# A minibinder against an acidic halobacterial protein

A tryptophan stood out at this binding site, its broad aromatic ring set on a strand in a surface rich in aspartate and glutamate. The target was a secreted protein from Halobacteria, or possibly one domain of it.

Target sequence: MERRDVLGTACSFVVAAVADCLSDQDEIGMSDSVPTEITNWEATRDLAQDAVPASDEPPRITVDGDSTVVVEGYIIYPSGNCDELVISPDRTEYDPEDGSLSVWVGYIRDQEPGEDCSIPESSTPYQVRVSFDDGVPDTVTALEYGSHGEREATKP

Starting binder: VYERIFRRAAAYARRNGGSDETFDRFIEQRFGGLPFPSERSKRRFMRRMKRRMKAYLREVQQQ

Structure prediction before any mutation:
Amino acid sequence: MERRDVLGTACSFVVAAVADCLSDQDEIGMSDSVPTEITNWEATRDLAQDAVPASDEPPRITVDGDSTVVVEGYIIYPSGNCDELVISPDRTEYDPEDGSLSVWVGYIRDQEPGEDCSIPESSTPYQVRVSFDDGVPDTVTALEYGSHGEREATKP
Amino acid sequence: VYERIFRRAAAYARRNGGSDETFDRFIEQRFGGLPFPSERSKRRFMRRMKRRMKAYLREVQQQ
């Protein structure tokens, strides 16, 4: 029947229906895949204090461009000479299966027996930039461990 | 990062012998209290830190 050929026009448009690609491609193209791996890690403390969240606030998580996560904060730690500020790629973990990034910034006590903690409470702004091969993670958790406790931010 | 801790590890090893047990003790004193997502993550971190600490010592000894 010619209604078959109208469906055959649909067959011609089955290319369009197979170009259902219209929907699937758009959906697939709009469905962000999570990154496979971190490609770069950078940190700096050369920031204005008022350019980052206050010490009593969680760190701030932003996205720079298409594929860089930025974590910014202000950390206070008990002693400038007895505590080591830890801002290090060793404390950044990415799980591509979950699409989740974890960034930890904090301090550790580094004191020898008999050492005097003569430098008092110290503080610094910080920025950590984590870049990826494609896009950004679905979830970012930033943890900040300072003198006055732990602060957490999560994105989304 | 960790430069001061690595220098202190070198001094600690000189005072206490450079055995693996000595490094494990030093690392636990500094890093053992940190939060980790899992025991597996902690063990990986501790192994990496010990490896880097030993590499630093070798580098310094050749200067």
């Amino acid at each position: 029947m010619e209604r078959r050929d109208v469906l055959g026009t649909a067959c011609s448009f089955v290319v369009a229906a197979v170009a259902d690609c219209l929907s699937d491609q758009d959906e697939i193209g709009m469905s962000d895949s999570v990154p496979t791996e971190i490609t770069n890690w950078e940190a700096t403390r050369d920031l204005a204090q008022d350019a980052v969240p206050a010490s009593d606030e969680p760190p701030r998580i932003t996205v720079d461009g298409d594929s860089t996560v930025v974590v910014e904060g202000y950390i206070i730690y008990p002693s400038g000479n007895c505590d080591e500020l830890v801002i290090s790629p060793d404390r950044t973990e990415y799980d591509p299966e979950d699409g989740s990034l974890s960034v930890w910034v904090g301090y550790i006590r580094d004191q020898e027996p008999g050492e005097d903690c003569s430098i008092p409470e110290s503080s610094t702004p910080y920025q950590v930039r984590v870049s990826f091969d494609d896009g950004v993670p679905d979830t970012v958790t930033a943890l900040e461990y300072g003198s006055h406790g732990e602060r957490e931010a999560t994105k989304p | 990062v960790y430069e001061r801790i690595f220098r202190r590890a070198a001094a600690y090893a000189r005072r206490n012998g450079g055995s693996d047990e000595t490094f494990d003790r030093f690392i636990e004193q500094r890093f053992g209290g940190l939060p980790f997502p899992s025991e597996r993550s902690k063990r990986r971190f501790m192994r990496r830190m010990k490896r880097r600490m030993k590499a630093y010592l070798r580098e310094v000894q050749q200067q």

All structures and binding predictions described here came from computation, and none was measured.

The 63-residue binder had three helices. Arginines on helices 1 and 2 faced the target's loop around Asp110, helix 3 met the target's Asp90, and a binder loop lay against the target's Trp104. In each round, a script mutated the best design so far, the parent sequence, and the variant was compared with that parent.

## The binder's N-terminus and its neighbours

Round 1 introduced V1A, which ranked about the same as the parent sequence. The binder's terminal valine had only grazed the target's Glu84, Ile87 and Ser88, and alanine still brushed Glu84 and Ser88. With so little contact to lose, shortening the side chain apparently mattered little. Valine stayed.

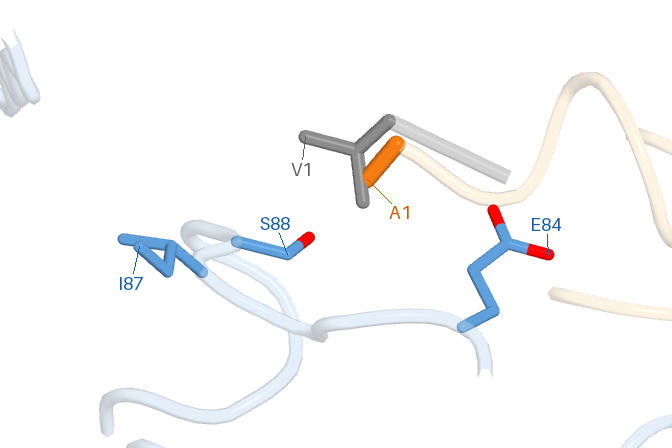
V1A near the target's Glu84, Ile87 and Ser88, with the old side chain gray, the new one orange and target residues blue. Here and below, any dashes link polar atoms that lie close in one sampled model; the discussion ignores those that don't recur across predictions.

Round 2 combined Y2F, R8H and F45N, and the variant ranked worse. The binder's Tyr2 had rested on the target's Val86 and Ser88, Arg8 had paired with Asp110 and Glu115, and Phe45 had lain against Asp90 and Arg91. The variant could not be placed reliably, leaving the cause uncertain, and was discarded.

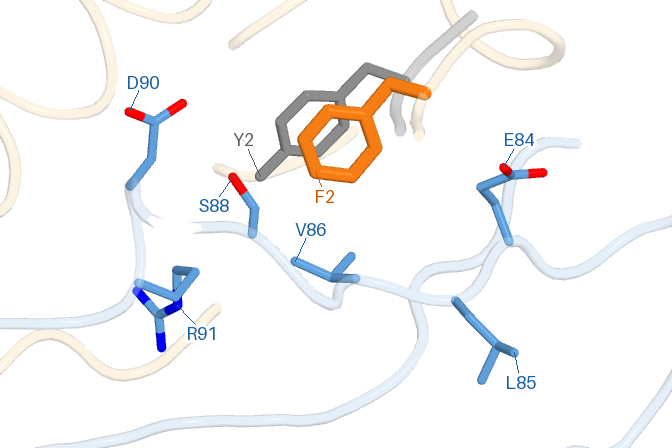
Y2F beside the target's Glu84, Val86, Ser88 and Asp90.

Tested alone in round 3, Y2F ranked better and entered the parent sequence. Phenylalanine kept the ring against the target's Val86 and Ser88, although the backbone hydrogen bond to Glu84 was absent from this model. The binder's Arg8 also settled against the target's Asp110. The hydroxyl seemed dispensable, which pointed to R8H or F45N in the previous setback.

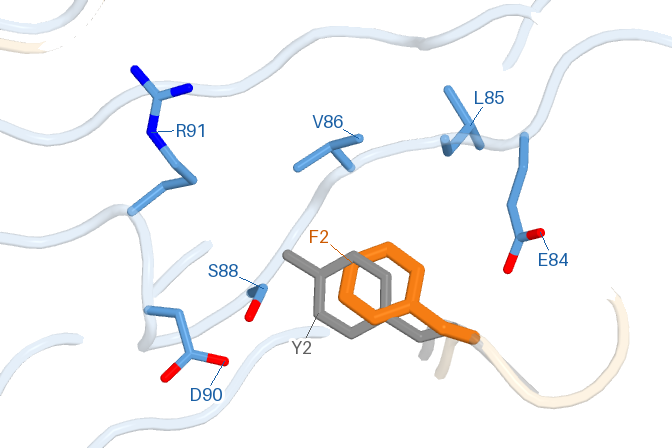
Y2F on its own, with the target's Glu84, Val86 and Ser88.

## The acidic loop and the hydrophobic strand

With D20E, R30Y and L34F, round 4 ranked worse and was dropped. Binder position 20 made no steady contact in either form. Tyr30 leaned on the target's Ile108, giving up the arginine's salt bridges to Asp110 and Glu112. The binder's Phe34 retained the target's Trp104 and Ile108 and added Arg91. The added aromatic packing may have been poor compensation for lost charge pairing.

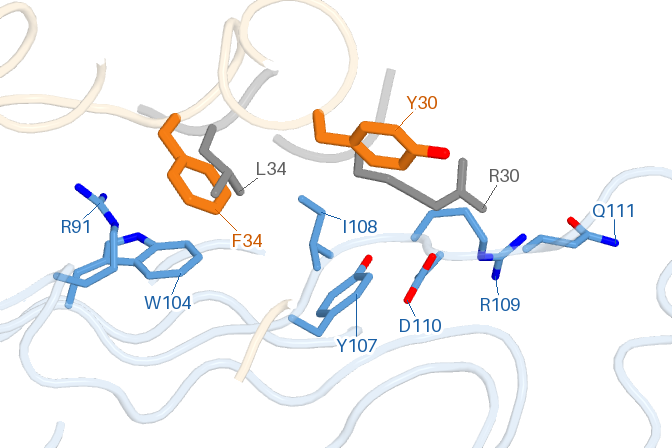
L34F and R30Y among the target's Trp104, Ile108 and Asp110.

R8Y, R15K and R48F ranked far worse in round 5, and no dependable pose emerged. The binder's Arg8 had formed salt bridges to the target's Asp110 and Glu115, and Arg48 to Asp90, while Arg15 had merely skimmed Glu112. Neutral rings cannot make such bridges, a plausible cause of the decline. None of the mutations was kept.

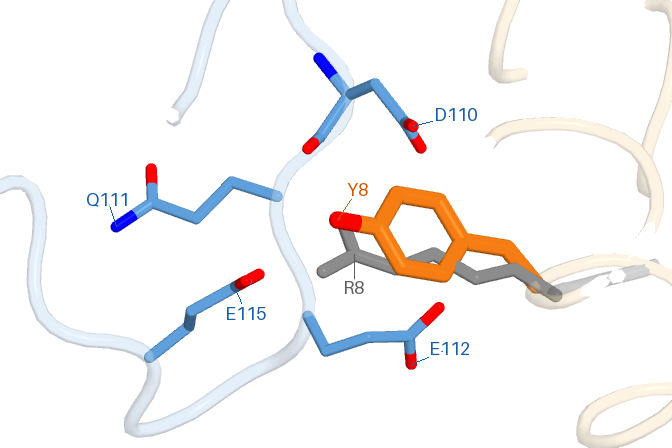
R8Y laid onto the earlier pose, near the target's Asp110, Glu112 and Glu115.

Round 6 brought F6A, F36Y and P37Q, and ranked level with the parent sequence, which was retained. Binder position 6 had no lasting target contact. In the binder's loop, Tyr36 touched the target's Arg91 more lightly than phenylalanine had, and Gln37 only brushed Glu93 and Ser102. Small gains and losses elsewhere may have cancelled.

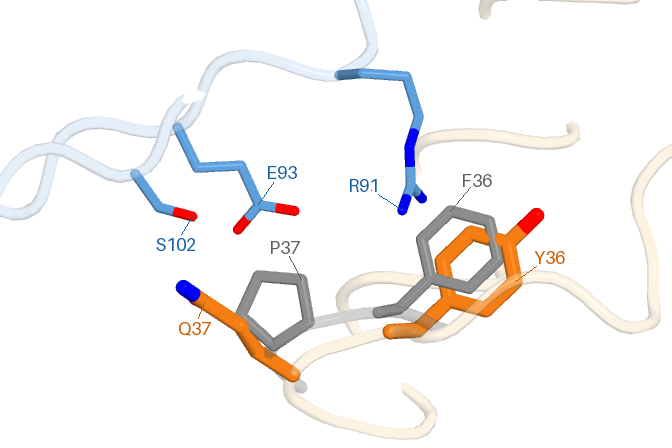
F36Y and P37Q beside the target's Arg91, Glu93 and Ser102.

The round 7 variant, carrying R15M, F31L and L34I, ranked far worse and was set aside. The binder's Phe31 and Leu34 had covered the target's Ile108, with Leu34 also against Trp104, whereas Arg15 had been peripheral. A smaller side chain at 31 and different branching at 34 might have spoiled the hydrophobic fit, but no trustworthy pose was available to show it.

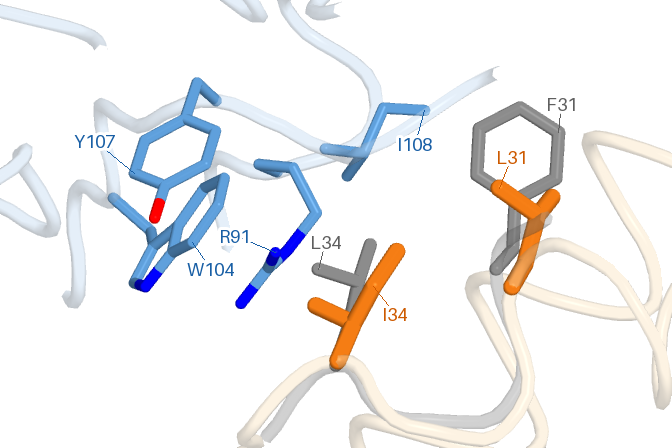
L34I and F31L near the target's Trp104 and Ile108.

I5N and F26M, in round 8, also ranked far worse, with the placement unresolved. The binder's Ile5 had nestled among the target's Glu84, Ile108 and Asp110, and Phe26 had scarcely reached Glu112. Asparagine is polar and a poor helix former, so it may have suited this site badly, although F26M could have disturbed the binder's own fold. Both were rejected.

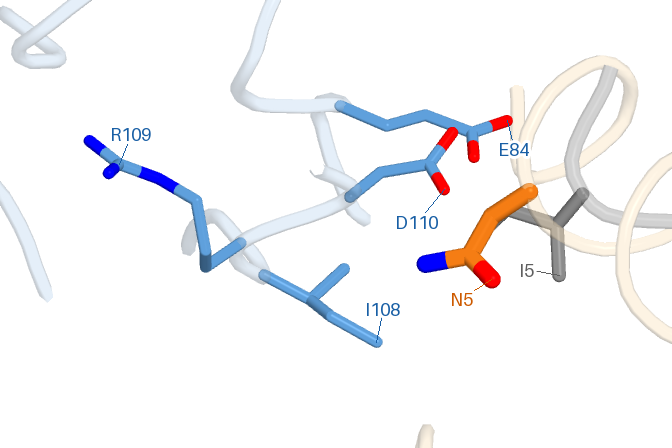
I5N among the target's Glu84, Ile108 and Asp110.

## Helix 3 and the loop before it

Round 9 tested R48H alone, and it ranked worse. On helix 3, the binder's arginine had lain against the target's Asp90 and formed a salt bridge with it. Histidine, shorter and mostly neutral, offered only a hydrogen bond. This suggested that the aspartate was better served by a full positive charge, and arginine stayed.

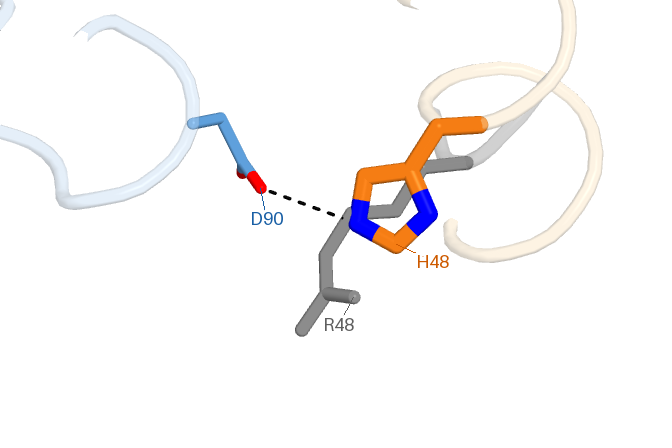
R48H facing the target's Asp90.

P35R and P37R together ranked better in round 10 and were carried forward. The binder's Arg35 gave up the proline's contact with the target's Trp104, but kept the backbone hydrogen bond to Arg91 and formed salt bridges with Glu150 and Glu152. At binder position 37, where proline had hardly touched Glu93, arginine bonded to the target's Ser100 backbone. Long cationic side chains probably helped by reaching polar groups beyond proline's range, though their separate shares were unknown.

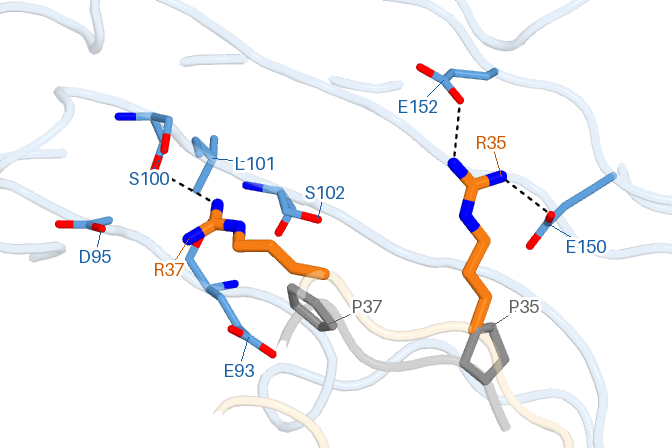
P35R and P37R with the target's Glu93, Ser100, Glu150 and Glu152.

## Contacts around the target's aspartates

In round 11, F2Y and R4Q left the ranking about where it was, and neither was adopted. The binder's restored tyrosine added a hydrogen bond to the target's Asp90. Gln4 kept a bond to the target's Asn81 backbone but exchanged the arginine's salt bridge to Asp110 for a hydrogen bond. The binder's Arg48 also lost its bridge to Asp90, so gains and losses may have balanced.

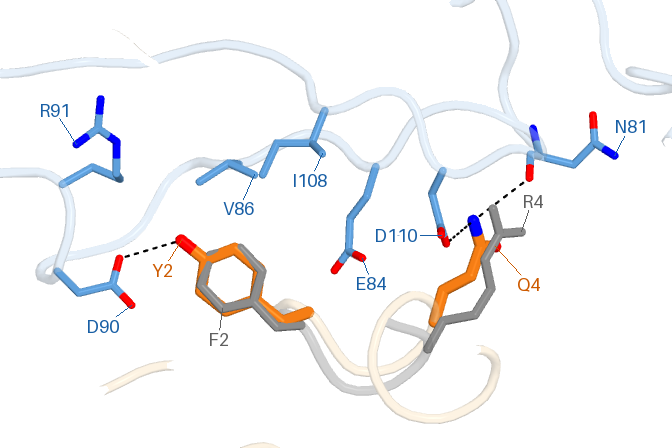
F2Y and R4Q near the target's Asn81, Val86, Asp90 and Asp110.

Round 12 joined R30Y, R35P, F36Y and R43E in a variant that ranked worse and was not kept. The binder's Tyr30 hydrogen-bonded to the target's Asp110 but lacked the bridges to Asp110 and Glu112. Pro35 returned to Trp104 at the expense of Glu150 and Glu152. Tyr36 only grazed the target's Arg91, and position 43 had no steady partner. Lost charge pairing was again the likeliest explanation.

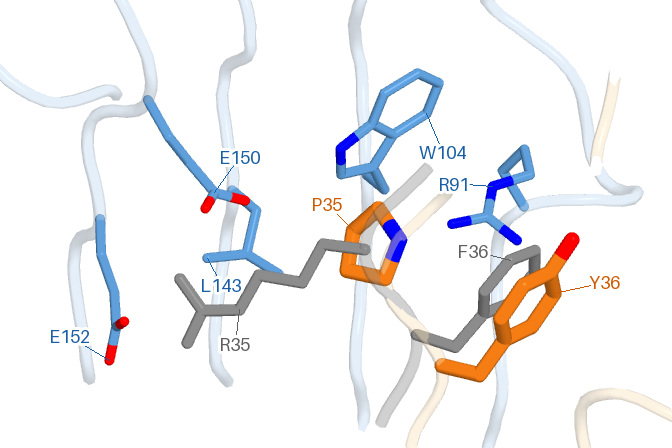
R35P and F36Y beside the target's Arg91, Trp104, Glu150 and Glu152.

E21A, K42E and R48K ranked better in round 13, giving a new parent sequence. The binder's Lys48 preserved the salt bridge to the target's Asp90, as histidine had not. Positions 21 and 42, on helices 2 and 3, made no consistent target contact before or after. The contacts did not explain the gain.

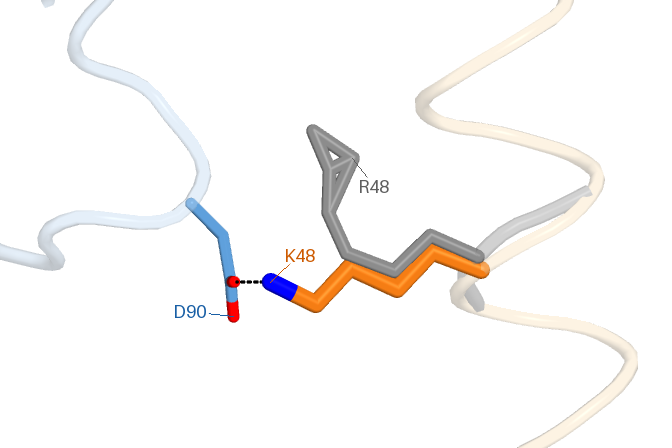
R48K opposite the target's Asp90.

## Helix 1 and the edges of the interface

Round 14 made F2N, I5L and M49Q, and ranked much the same. The binder's Asn2 lost the ring's contact with the target's Val86, Leu5 rested on Ile108 instead of Asp110, and Gln49 hydrogen-bonded to Asp90, where methionine had only packed. The pose shifted, and the binder's Leu34 left the target's Ile108 for Tyr145. This alternative fit brought no advantage and was not retained.

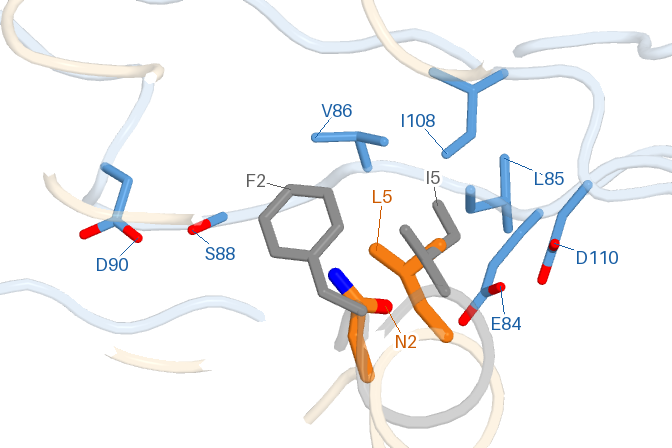
F2N and I5L near the target's Glu84, Val86, Ile108 and Asp110.

Pairing I5V with G18A in round 15 gave a variant that ranked far worse and was discarded. The binder's Ile5 had contacted the target's Asp110, while Gly18 sat in a loop with no steady target contact. The new pose was too uncertain to interpret. Glycine permits backbone angles that alanine resists, so strain in that loop was one possibility.

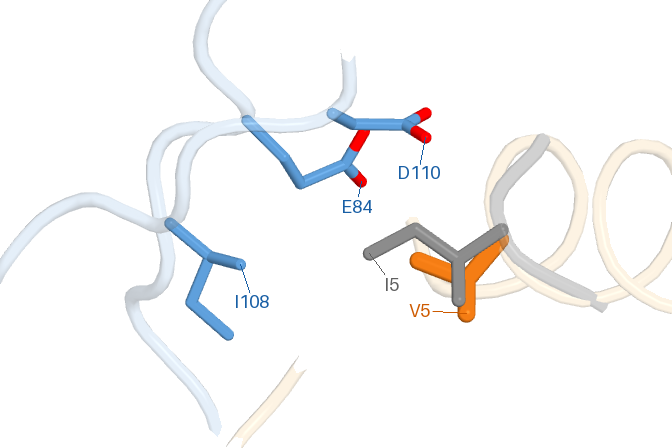
I5V laid onto the earlier pose, beside the target's Glu84, Ile108 and Asp110.

Round 16 paired I5V with R14Q instead, and it ranked on a par with the parent sequence, which stood. The binder's Val5 still met the target's Asp110, and position 14 stayed out of regular contact. Valine was therefore tolerable here, making G18A the likelier source of the preceding drop.

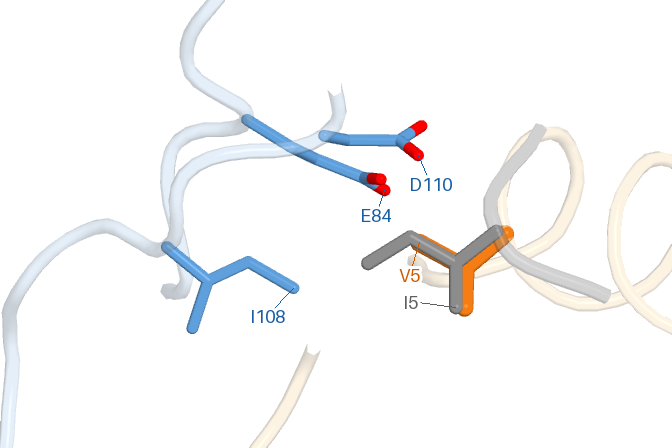
I5V with the target's Glu84, Ile108 and Asp110.

R4Q and R37Q ranked far worse in round 17, yielded no credible pose and were dropped. The binder's Arg4 had formed a salt bridge with the target's Asp110, and Arg37 had by then paired with Asp98 and hydrogen-bonded to Ser100. Each glutamine had been tolerated in an earlier background, so removing both charges together may have been what mattered.

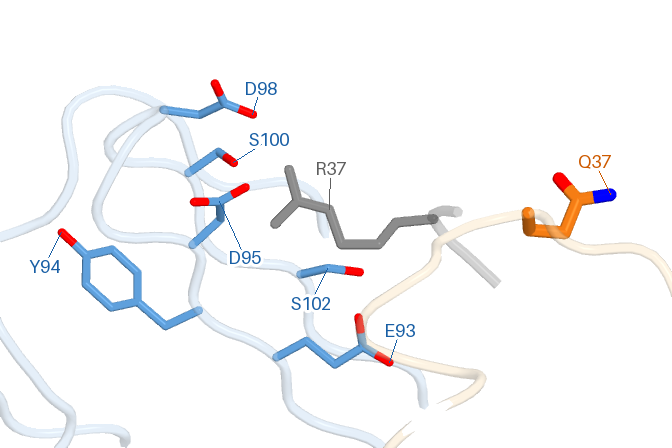
R37Q laid onto the earlier pose, near the target's Glu93, Asp98 and Ser100.

On its own, E59R ranked worse in round 18, and glutamate was kept. Neither residue, near the end of the binder's helix 3, made steady contact with the target, so the interface offered no explanation. Extra positive charge was evidently not helpful everywhere, even against this acidic protein.

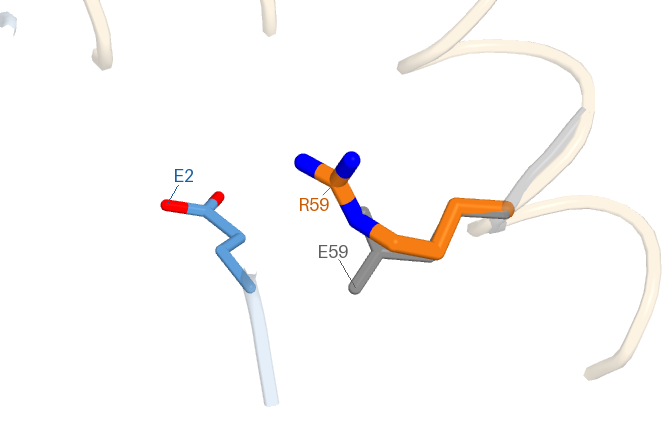
E59R with the target's Glu2, the old binder laid onto the new pose.

Round 19 combined V1Q, I5V, F36Y and L57Y, which ranked better and were adopted. The binder's Gln1 only skimmed the target's Glu84, Val5 kept the contact with Asp110, and Tyr36 lay against Arg91 as phenylalanine had. Position 57 had no stable target partner. These nearly unchanged contacts did not account for the improvement, and no single mutation could be credited.

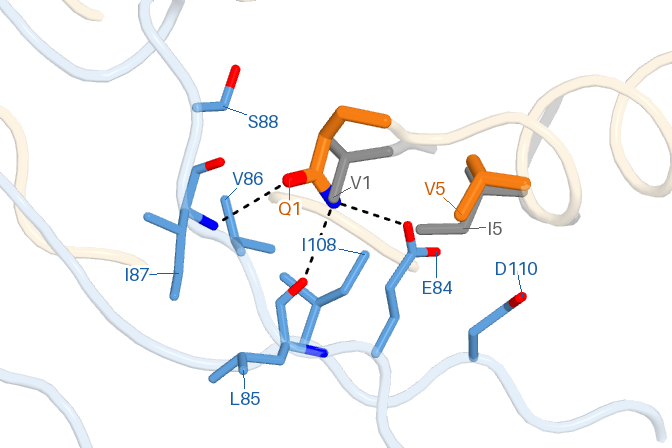
I5V and V1Q near the target's Glu84, Val86, Ile108 and Asp110.

## The whole interface

The round 19 design was the best overall. It ranked far better than the starting binder, and its interface was predicted with confidence. It carried V1Q, Y2F, I5V, E21A, P35R, F36Y, P37R, K42E, R48K and L57Y.

Final binder: QFERVFRRAAAYARRNGGSDATFDRFIEQRFGGLRYRSERSERRFMRKMKRRMKAYYREVQQQ

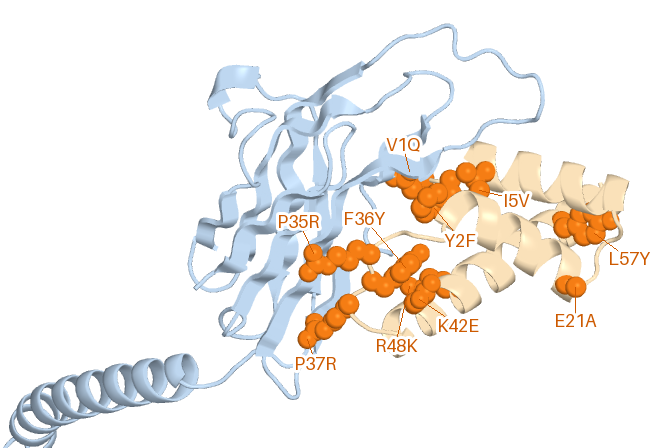
The final complex, with the target pale blue, the binder pale orange and side chains that differ from the start as orange spheres.

The predictions favored long, positively charged side chains aimed at particular acidic groups. The binder's Arg4, Arg8, Arg15 and Arg30 served the target's Asp110, Glu112 and Glu115, while Lys48 and Arg52 met Asp90. In the binder's loop, Arg35 reached the target's Glu150 and Glu152, and Arg37 reached Asp98 and Ser100.

Between these charges, the models favored hydrophobic contact: the binder's Phe31 and Leu34 over the target's Ile108, Leu34 also on Trp104 and Tyr145, Phe2 on Val86, and Phe45 and Tyr36 against Arg91. Binder position 5 accepted valine, isoleucine or leucine.

The predictions argued against histidine at binder position 48 and arginine at 59. Less certainly, because these mutations came in groups, they discouraged replacing salt-bridging arginines with aromatic rings, removing the charges at 4 and 37 together, placing asparagine at 5, reshaping Phe31 and Leu34, and substituting the loop's Gly18.